# Designing a minibinder for an antibiotic acetyltransferase

The target is an antibiotic acetyltransferase from Nibribacter ruber, possibly just one domain of it. The site consists of short strands, their flanking loops and a pair of helical tryptophans.

Target sequence: MAGEDPDIFSKGDIVIGNDVWIGAHSIVLSGVTIGNGAIIGANSVVTKDLPPYSIAVGTPAKVIKYRFEPEIIEKLQQIQWWNWDKDKFNKNRQLFQGKLTTDKLDTLV

Starting design, a 72-residue minibinder: SREYSVVMRDKNTGEELRLTFREDDGDQVLEIDSDLPLIVSNNGGSLDVEWADHTYRVTFDGDGKPTVERID

Predicted complex (target, then binder):
């Protein structure tokens, strides 16, 4: 049985990354990739790819801002914290406590 | 065309999250019906969904049909 539809999301039509926040009553359309850490506002219809850590709202959804400064976003993508094991996560708990800063990102263990 | 749904309910509040996965002629739509927000992560082709203070895992079979279980 070749190529028939075992997992709709893993087939590349809709791709959702990690730590994606979705507000109430939203719709995601075909062919969209939602980047890691993106936020989709309530009552939004996502018709285009969303960059990592973007905040998008509306029908159609438009990126209105980013969660963090570009430097911080770049560092988050490099460290890929969603792949950390428990030990690394626990050693770096301060990253997830309070405001995310470059100081915290520069002192990871 | 195909359409599948999974439903998660919060017993304490009566709130409901419905995820509808619709496929029509190769085009996919994900509809999220909830009065509460959710956090979604991709876990190797499955979706981990944080909603209403619980974590759920949505897995898909060979036909793309989702099933859901609470994992926390």
């Amino acid at each position: 049985m070749a190529g028939e539809d075992p997992d709709i999301f893993s087939k590349g039509d809709i791709v959702i990354g990690n730590d994606v926040w979705i507000g109430a009553h939203s719709i995601v359309l075909s062919g969209v990739t939602i980047g890691n850490g993106a936020i989709i506002g309530a009552n939004s219809v996502v018709t285009k790819d969303l960059p990592p850590y973007s905040i998008a709202v509306g029908t159609p959804a438009k990126v209105i801002k980013y969660r963090f400064e570009p430097e911080i976003i770049e560092k988050l993508q490099q460290i890929q914290w969603w792949n950390w094991d428990k030990d690394k996560f626990n050693k770096n708990r301060q990253l997830f406590q309070g405001k995310l800063t470059t100081d915290k990102l520069d002192t990871l263990v | 065309s195909r359409e599948y749904s999974v439903v998660m309910r919060d017993k304490n509040t009566g709130e409901e999250l419905r995820l509808t996965f619709r496929e029509d002629d190769g085009d996919q739509v994900l509809e999220i019906d909830s009065d509460l927000p959710l956090i979604v992560s991709n876990n190797g082709g499955s979706l981990d969904v944080e909603w209403a203070d619980h974590t759920y895992r949505v897995t898909f079979d060979g036909d793309g049909k989702p099933t859901v279980e609470r994992i926390d």

At the outset, the binder's strand 3 forms backbone hydrogen bonds along the target's H25 to S30, and strand 4 does so along the target's G17 to I22. All structures and binding effects here come from computation, with nothing measured. Each variant makes one or two swaps in the binder and is compared with the working design, the best so far.

## The paired strands and nearby loops

Q: What happens when E31Q and I32V are made together in strand 3?

A: The variant ranks far worse. Q31 lies against the target's I27, as the glutamate did. V32 keeps its backbone bonds and still meets the target's I22, but loses side-chain contact with the target's S26. Valine may be too short here, though neither swap is tested alone.

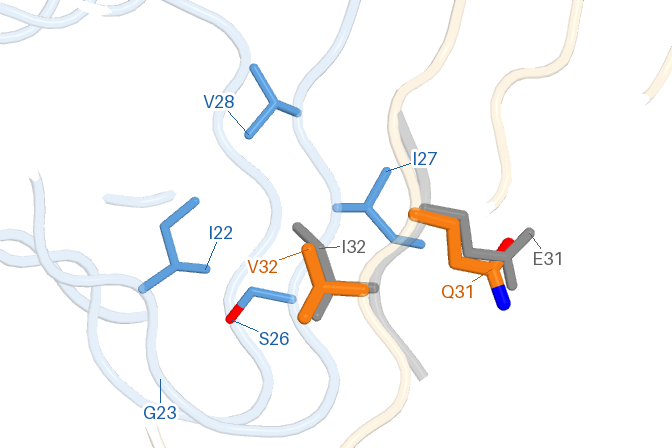
I32V and E31Q near the target's I22, S26 and I27, with old side chains gray, new ones orange and target residues blue. Here and below, any dashes link polar atoms that lie close in one sampled model; only those that persist from model to model count as bonds in the text.

Q: How does I32Y fare alongside G64I in strand 7?

A: Computed binding drops sharply, and no reliable complex is predicted. The binder's I32 rested against the target's I22 and S26, while its G64 only grazed the target's I8. Both swaps add bulk, so either could disturb the fit.

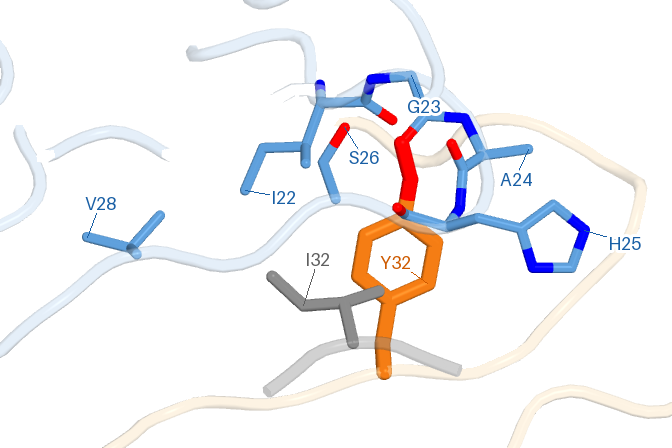
I32Y with the target's I22, H25 and S26.

Q: What does V40Y do in strand 4?

A: The modelled interface deteriorates severely, leaving the binder's placement uncertain. Its V40 touched the target's I16 and made backbone bonds to the target's D19 and V20. A tyrosine ring probably needs more room than these paired strands allow.

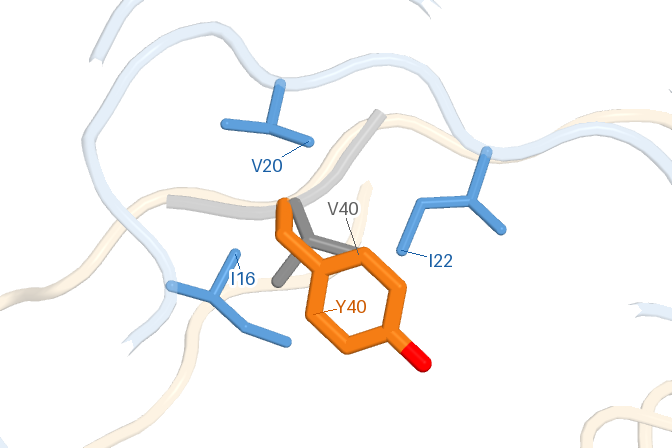
V40Y beside the target's I16, V20 and I22.

Q: What follows from combining S34R with G64W?

A: This variant ranks far worse and has no dependable docked structure. The binder's loop residue S34 bonded through its backbone to the target's H25, and G64 sat at the fringe. Large side chains might distort either spot.

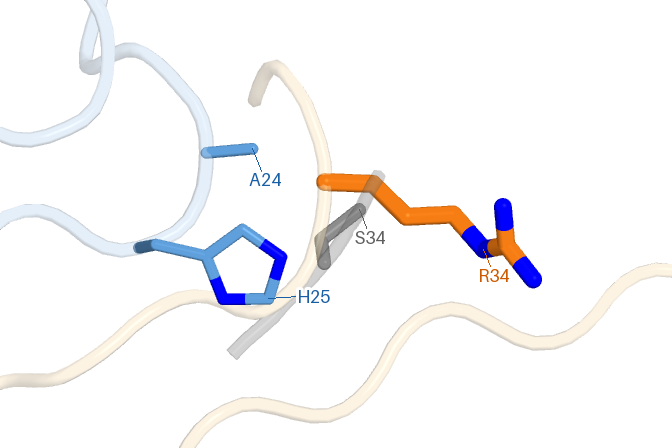
S34R near the target's A24 and H25.

Q: How does the loop swap G45L compare?

A: Computed binding goes down. The glycine brushed the target's D7, whereas leucine finds no lasting partner. The loop may depend on glycine's flexibility, but the contacts do not settle this.

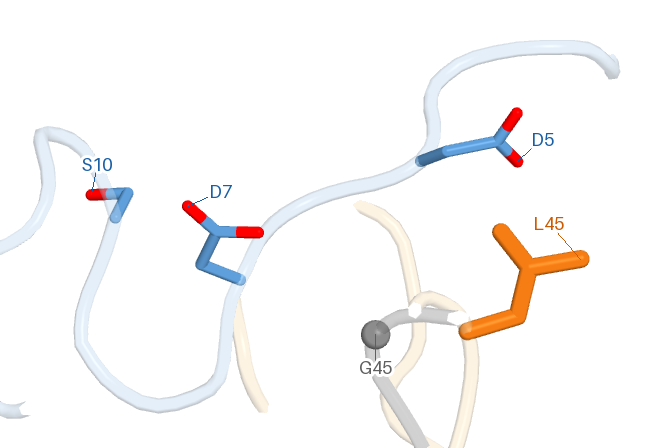
G45L with the target's D5, D7 and S10.

Q: What if S34R is paired with the loop swap G62L?

A: The result ranks far worse, and the binder cannot be placed with confidence. Its G62 had no regular contact with the target. The shared S34R, next to the target's H25, is a suspect, although each variant carrying it also replaces a glycine.

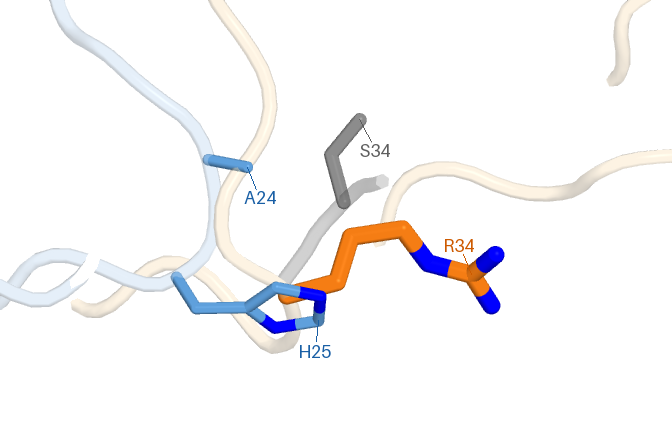
S34R by the target's A24 and H25, with the variant laid onto the earlier design's pose.

## The middle of strand 4

Q: What is the effect of V40R?

A: Computed binding falls steeply, with no trustworthy pose. Arginine puts a long, charged chain where valine met the target's hydrophobic I16. Together with V40Y, this suggests a position suited to a compact, nonpolar residue.

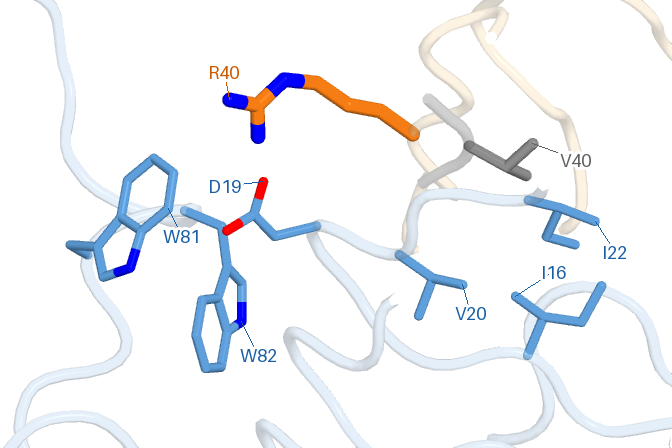
V40R among the target's I16, D19, V20 and I22.

Q: What does S41Y do one position along?

A: The modelled interface improves, and this becomes the working design. Serine touched the target's N18 and hydrogen-bonded to the backbone of its D19. Tyrosine gives up that bond but lies against the target's N18, D19, W81 and W82. Neighbouring side chains on a strand point opposite ways, which may be why a ring fits here and not at binder position 40.

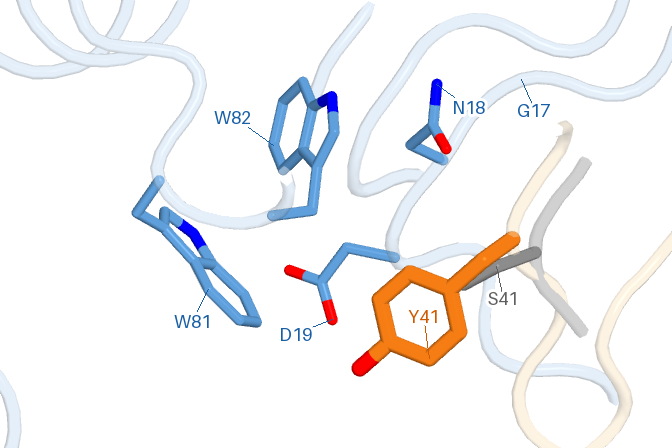
S41Y with the target's N18, D19, W81 and W82.

## Strand 3 around position 30

Q: How does L30V fare?

A: It ranks worse. Valine keeps leucine's backbone pairing with the target's V28 and adds contact with the target's I14, while the binder's F60 loses touch with the target's I8. These changes do not clearly explain the drop. Leucine's shape may help hold the binder's own side chains in place.

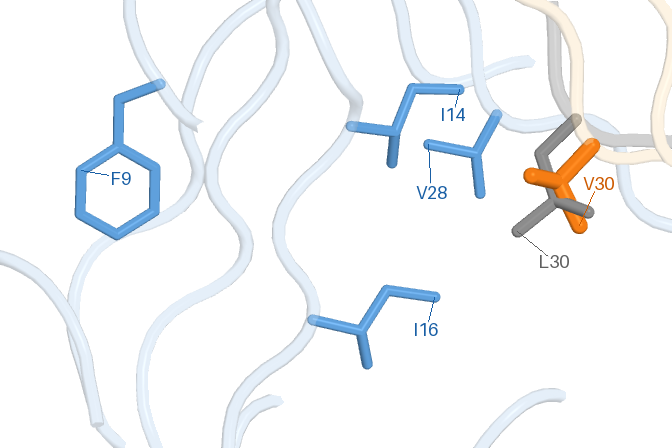
L30V near the target's F9, I14 and V28.

Q: And L30N at the same position?

A: The modelled interface deteriorates greatly, and no convincing complex emerges. Asparagine is close to leucine in size but polar, so it is probably a poor match for the target's nearby F9, I14 and V28.

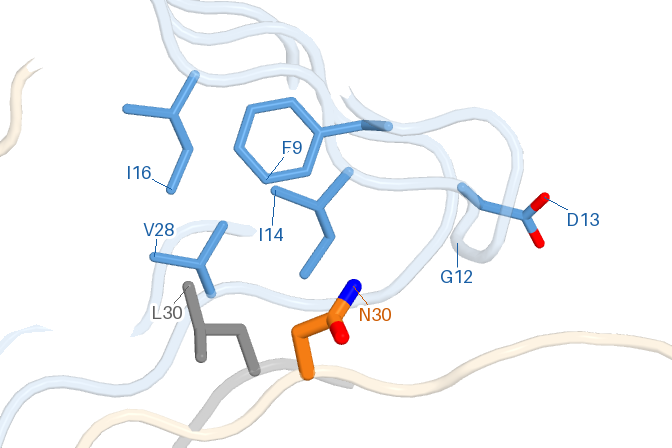
L30N surrounded by the target's F9, I14, I16 and V28.

Q: What comes of making L30I and I32L together?

A: Computed binding goes down a long way. The binder's I30 gains contact with the target's F9 and I14, but its L32 loses both the side-chain contact with the target's S26 and the backbone pairing with the target's H25. The atoms are merely rearranged, so shape seems to matter as well as hydrophobicity.

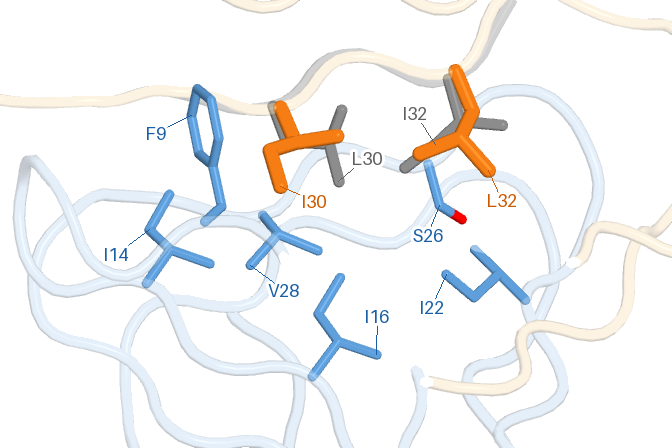
L30I and I32L with the target's F9, I14, I22 and S26.

## Strand 4 and the rim of the site

Q: What happens with Y41L?

A: The variant ranks far worse. Leucine touches only the target's N18, no longer reaching its D19, W81 or W82, and the binder's S34 loses backbone pairing with the target's H25. Since serine also ranks below tyrosine, the ring's reach to the tryptophans is likely what counts.

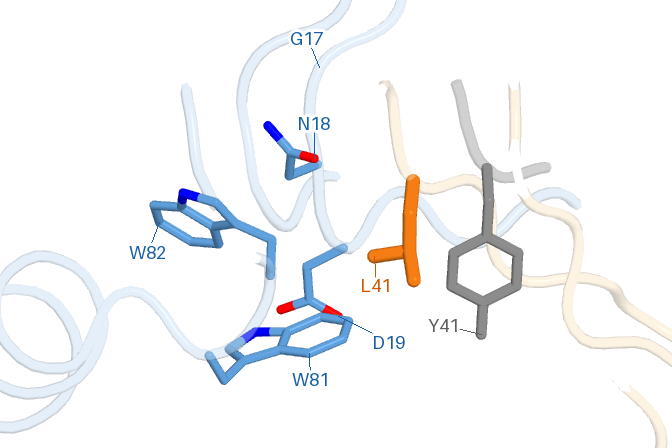
Y41L beside the target's N18, D19, W81 and W82.

Q: How do N42H and G45H do as a pair?

A: The modelled interface deteriorates. The binder's N42 hydrogen-bonded to the backbone of the target's I16 and touched its G17. H42 does neither, keeping only a backbone bond to the target's N18, and H45 just skims the target's D7. The lost bond may matter, but replacing the binder's G45 has already proved costly alone.

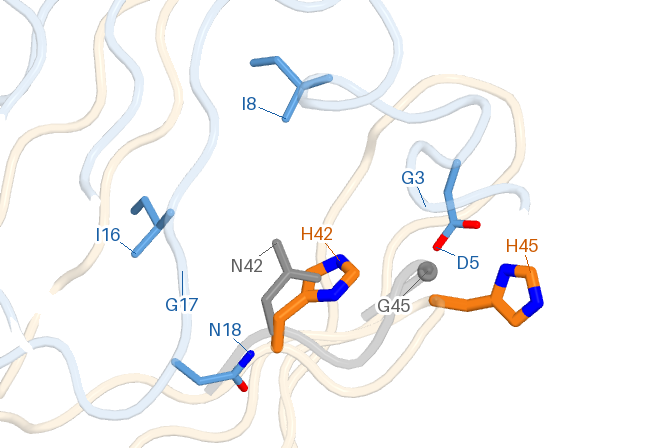
N42H and G45H with the target's D5, I16, G17 and N18.

Q: What does Q28N change in strand 3?

A: Computed binding stays about level, and the swap is not kept. The shorter amide retains backbone pairing with the target's S30, trading its other contacts there for a hydrogen bond and contact with the target's D13. The exchange appears roughly even.

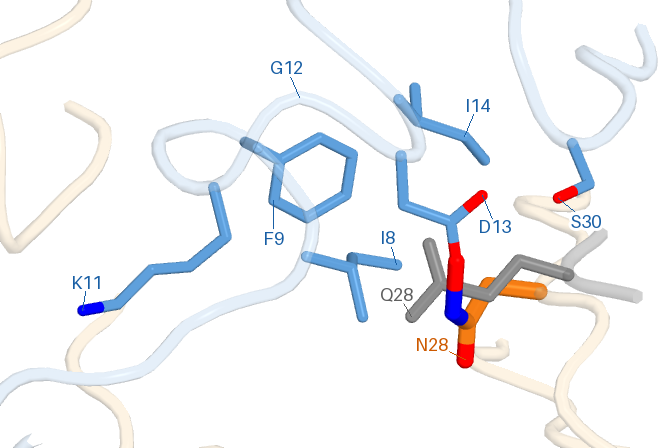
Q28N near the target's D13, I14 and S30.

Q: What results from I39V together with L47Y in strand 5?

A: The variant ranks better, and both swaps enter the working design. V39 meets the target's D19 and W21 just as isoleucine did. L47 had no consistent contact, but Y47 lies against the target's I16 and hydrogen-bonds to its backbone. Tyrosine's length and hydroxyl offer a plausible explanation, though neither swap is isolated.

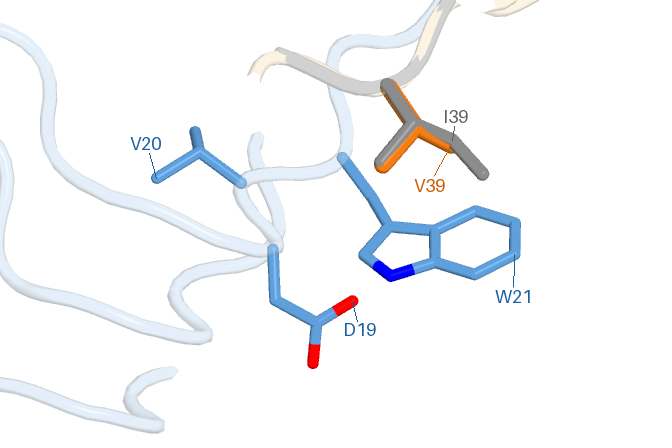
I39V with the target's D19, V20 and W21.

## The hydrophobic contacts and their margins

Q: How does I32S combined with N42L perform?

A: Computed binding plunges, and the predicted pose is unreliable. Serine offers little nonpolar surface to the target's I22, and leucine's side chain cannot hydrogen-bond to the backbone of the target's I16. Either loss could be responsible.

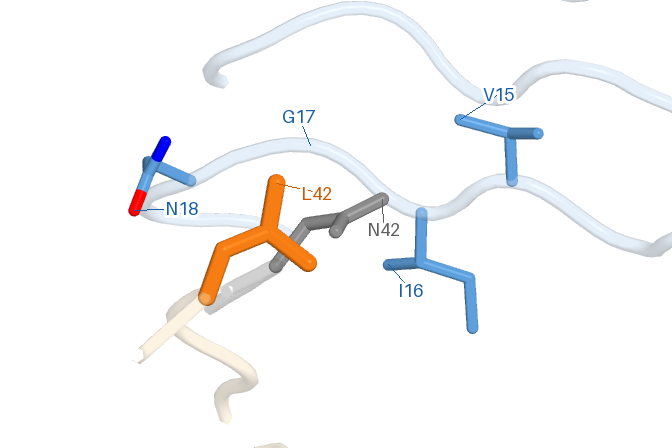
N42L near the target's I16, G17 and N18.

Q: What about I32L with L38I?

A: This pair ranks worse, although both positions keep their backbone bonds and their contact with the target's I22. The binder's L32 touches the target's A24 in place of its S26. Altered branching may loosen the fit, but the cost cannot be assigned to one swap.

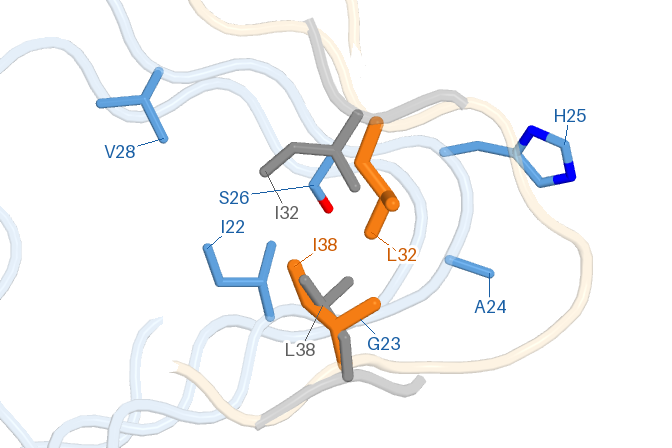
I32L and L38I around the target's I22, A24 and S26.

Q: What do L30K and F60D do together?

A: The modelled interface deteriorates drastically, with no credible placement for the binder. Its L30 paired with the target's V28, and its F60, in strand 6, rested on the target's F9. Both swaps bring charge into a hydrophobic region, where shedding water is probably costly.

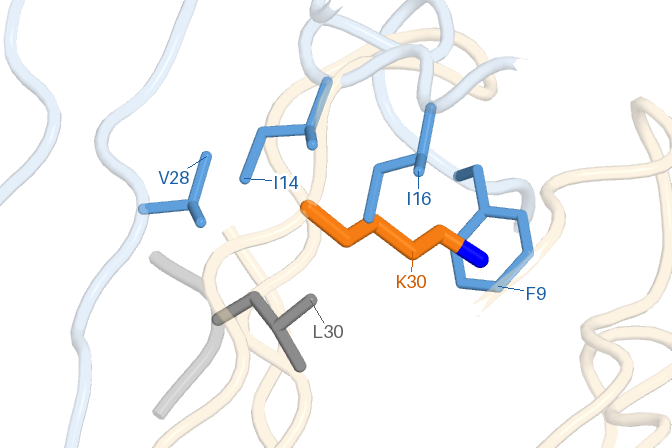
L30K by the target's F9, I14 and V28, with the variant laid onto the earlier design's pose.

Q: What is the effect of R2Y in strand 1?

A: The ranking is essentially unchanged, so the working design keeps its arginine. Both side chains make only glancing contact with the target's I8, which probably leaves their chemistry little to influence.

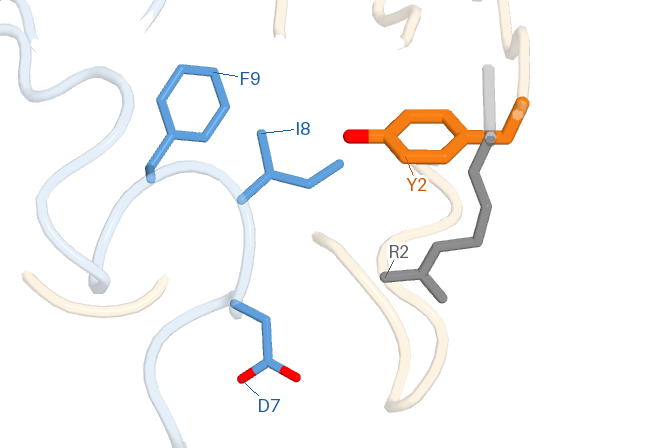
R2Y near the target's D7, I8 and F9.

## What this target wants

The best design carries I39V, S41Y and L47Y. It ranks far better than the start, and its interface is predicted with confidence.

Final sequence: SREYSVVMRDKNTGEELRLTFREDDGDQVLEIDSDLPLVVYNNGGSYDVEWADHTYRVTFDGDGKPTVERID

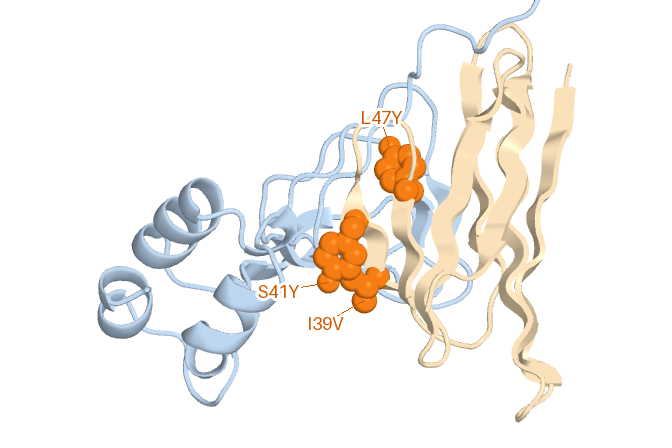
The final complex, with the target pale blue, the binder pale orange and side chains that differ from the start as orange spheres.

The predictions favor a binder whose strands 3 and 4 stay paired with the target's backbone, supported by closely fitted nonpolar side chains. Binder position 30 does best with leucine, and position 40 with valine against the target's I16. The binder's I32 and L38 at the target's I22, and its F60 at the target's F9, also look worth keeping, though they were changed only in paired swaps.

Larger side chains are favored where they reach additional target surface. The clearest case is tyrosine at binder position 41, against the target's W81 and W82. With less certainty, the predictions also favor the binder's Y47 and N42, both hydrogen-bonding to the backbone of the target's I16. Binder positions 2 and 28 tolerate the swaps tried, and valine serves at 39.

The predictions argue against bulk or charge at binder position 40, polar residues at 30 and 32, and large replacements for the binder's S34 or its glycines at 45, 62 and 64. Of those glycines, only G45 was tested alone. Even swaps between similar hydrophobic residues in strand 3 can lower computed binding.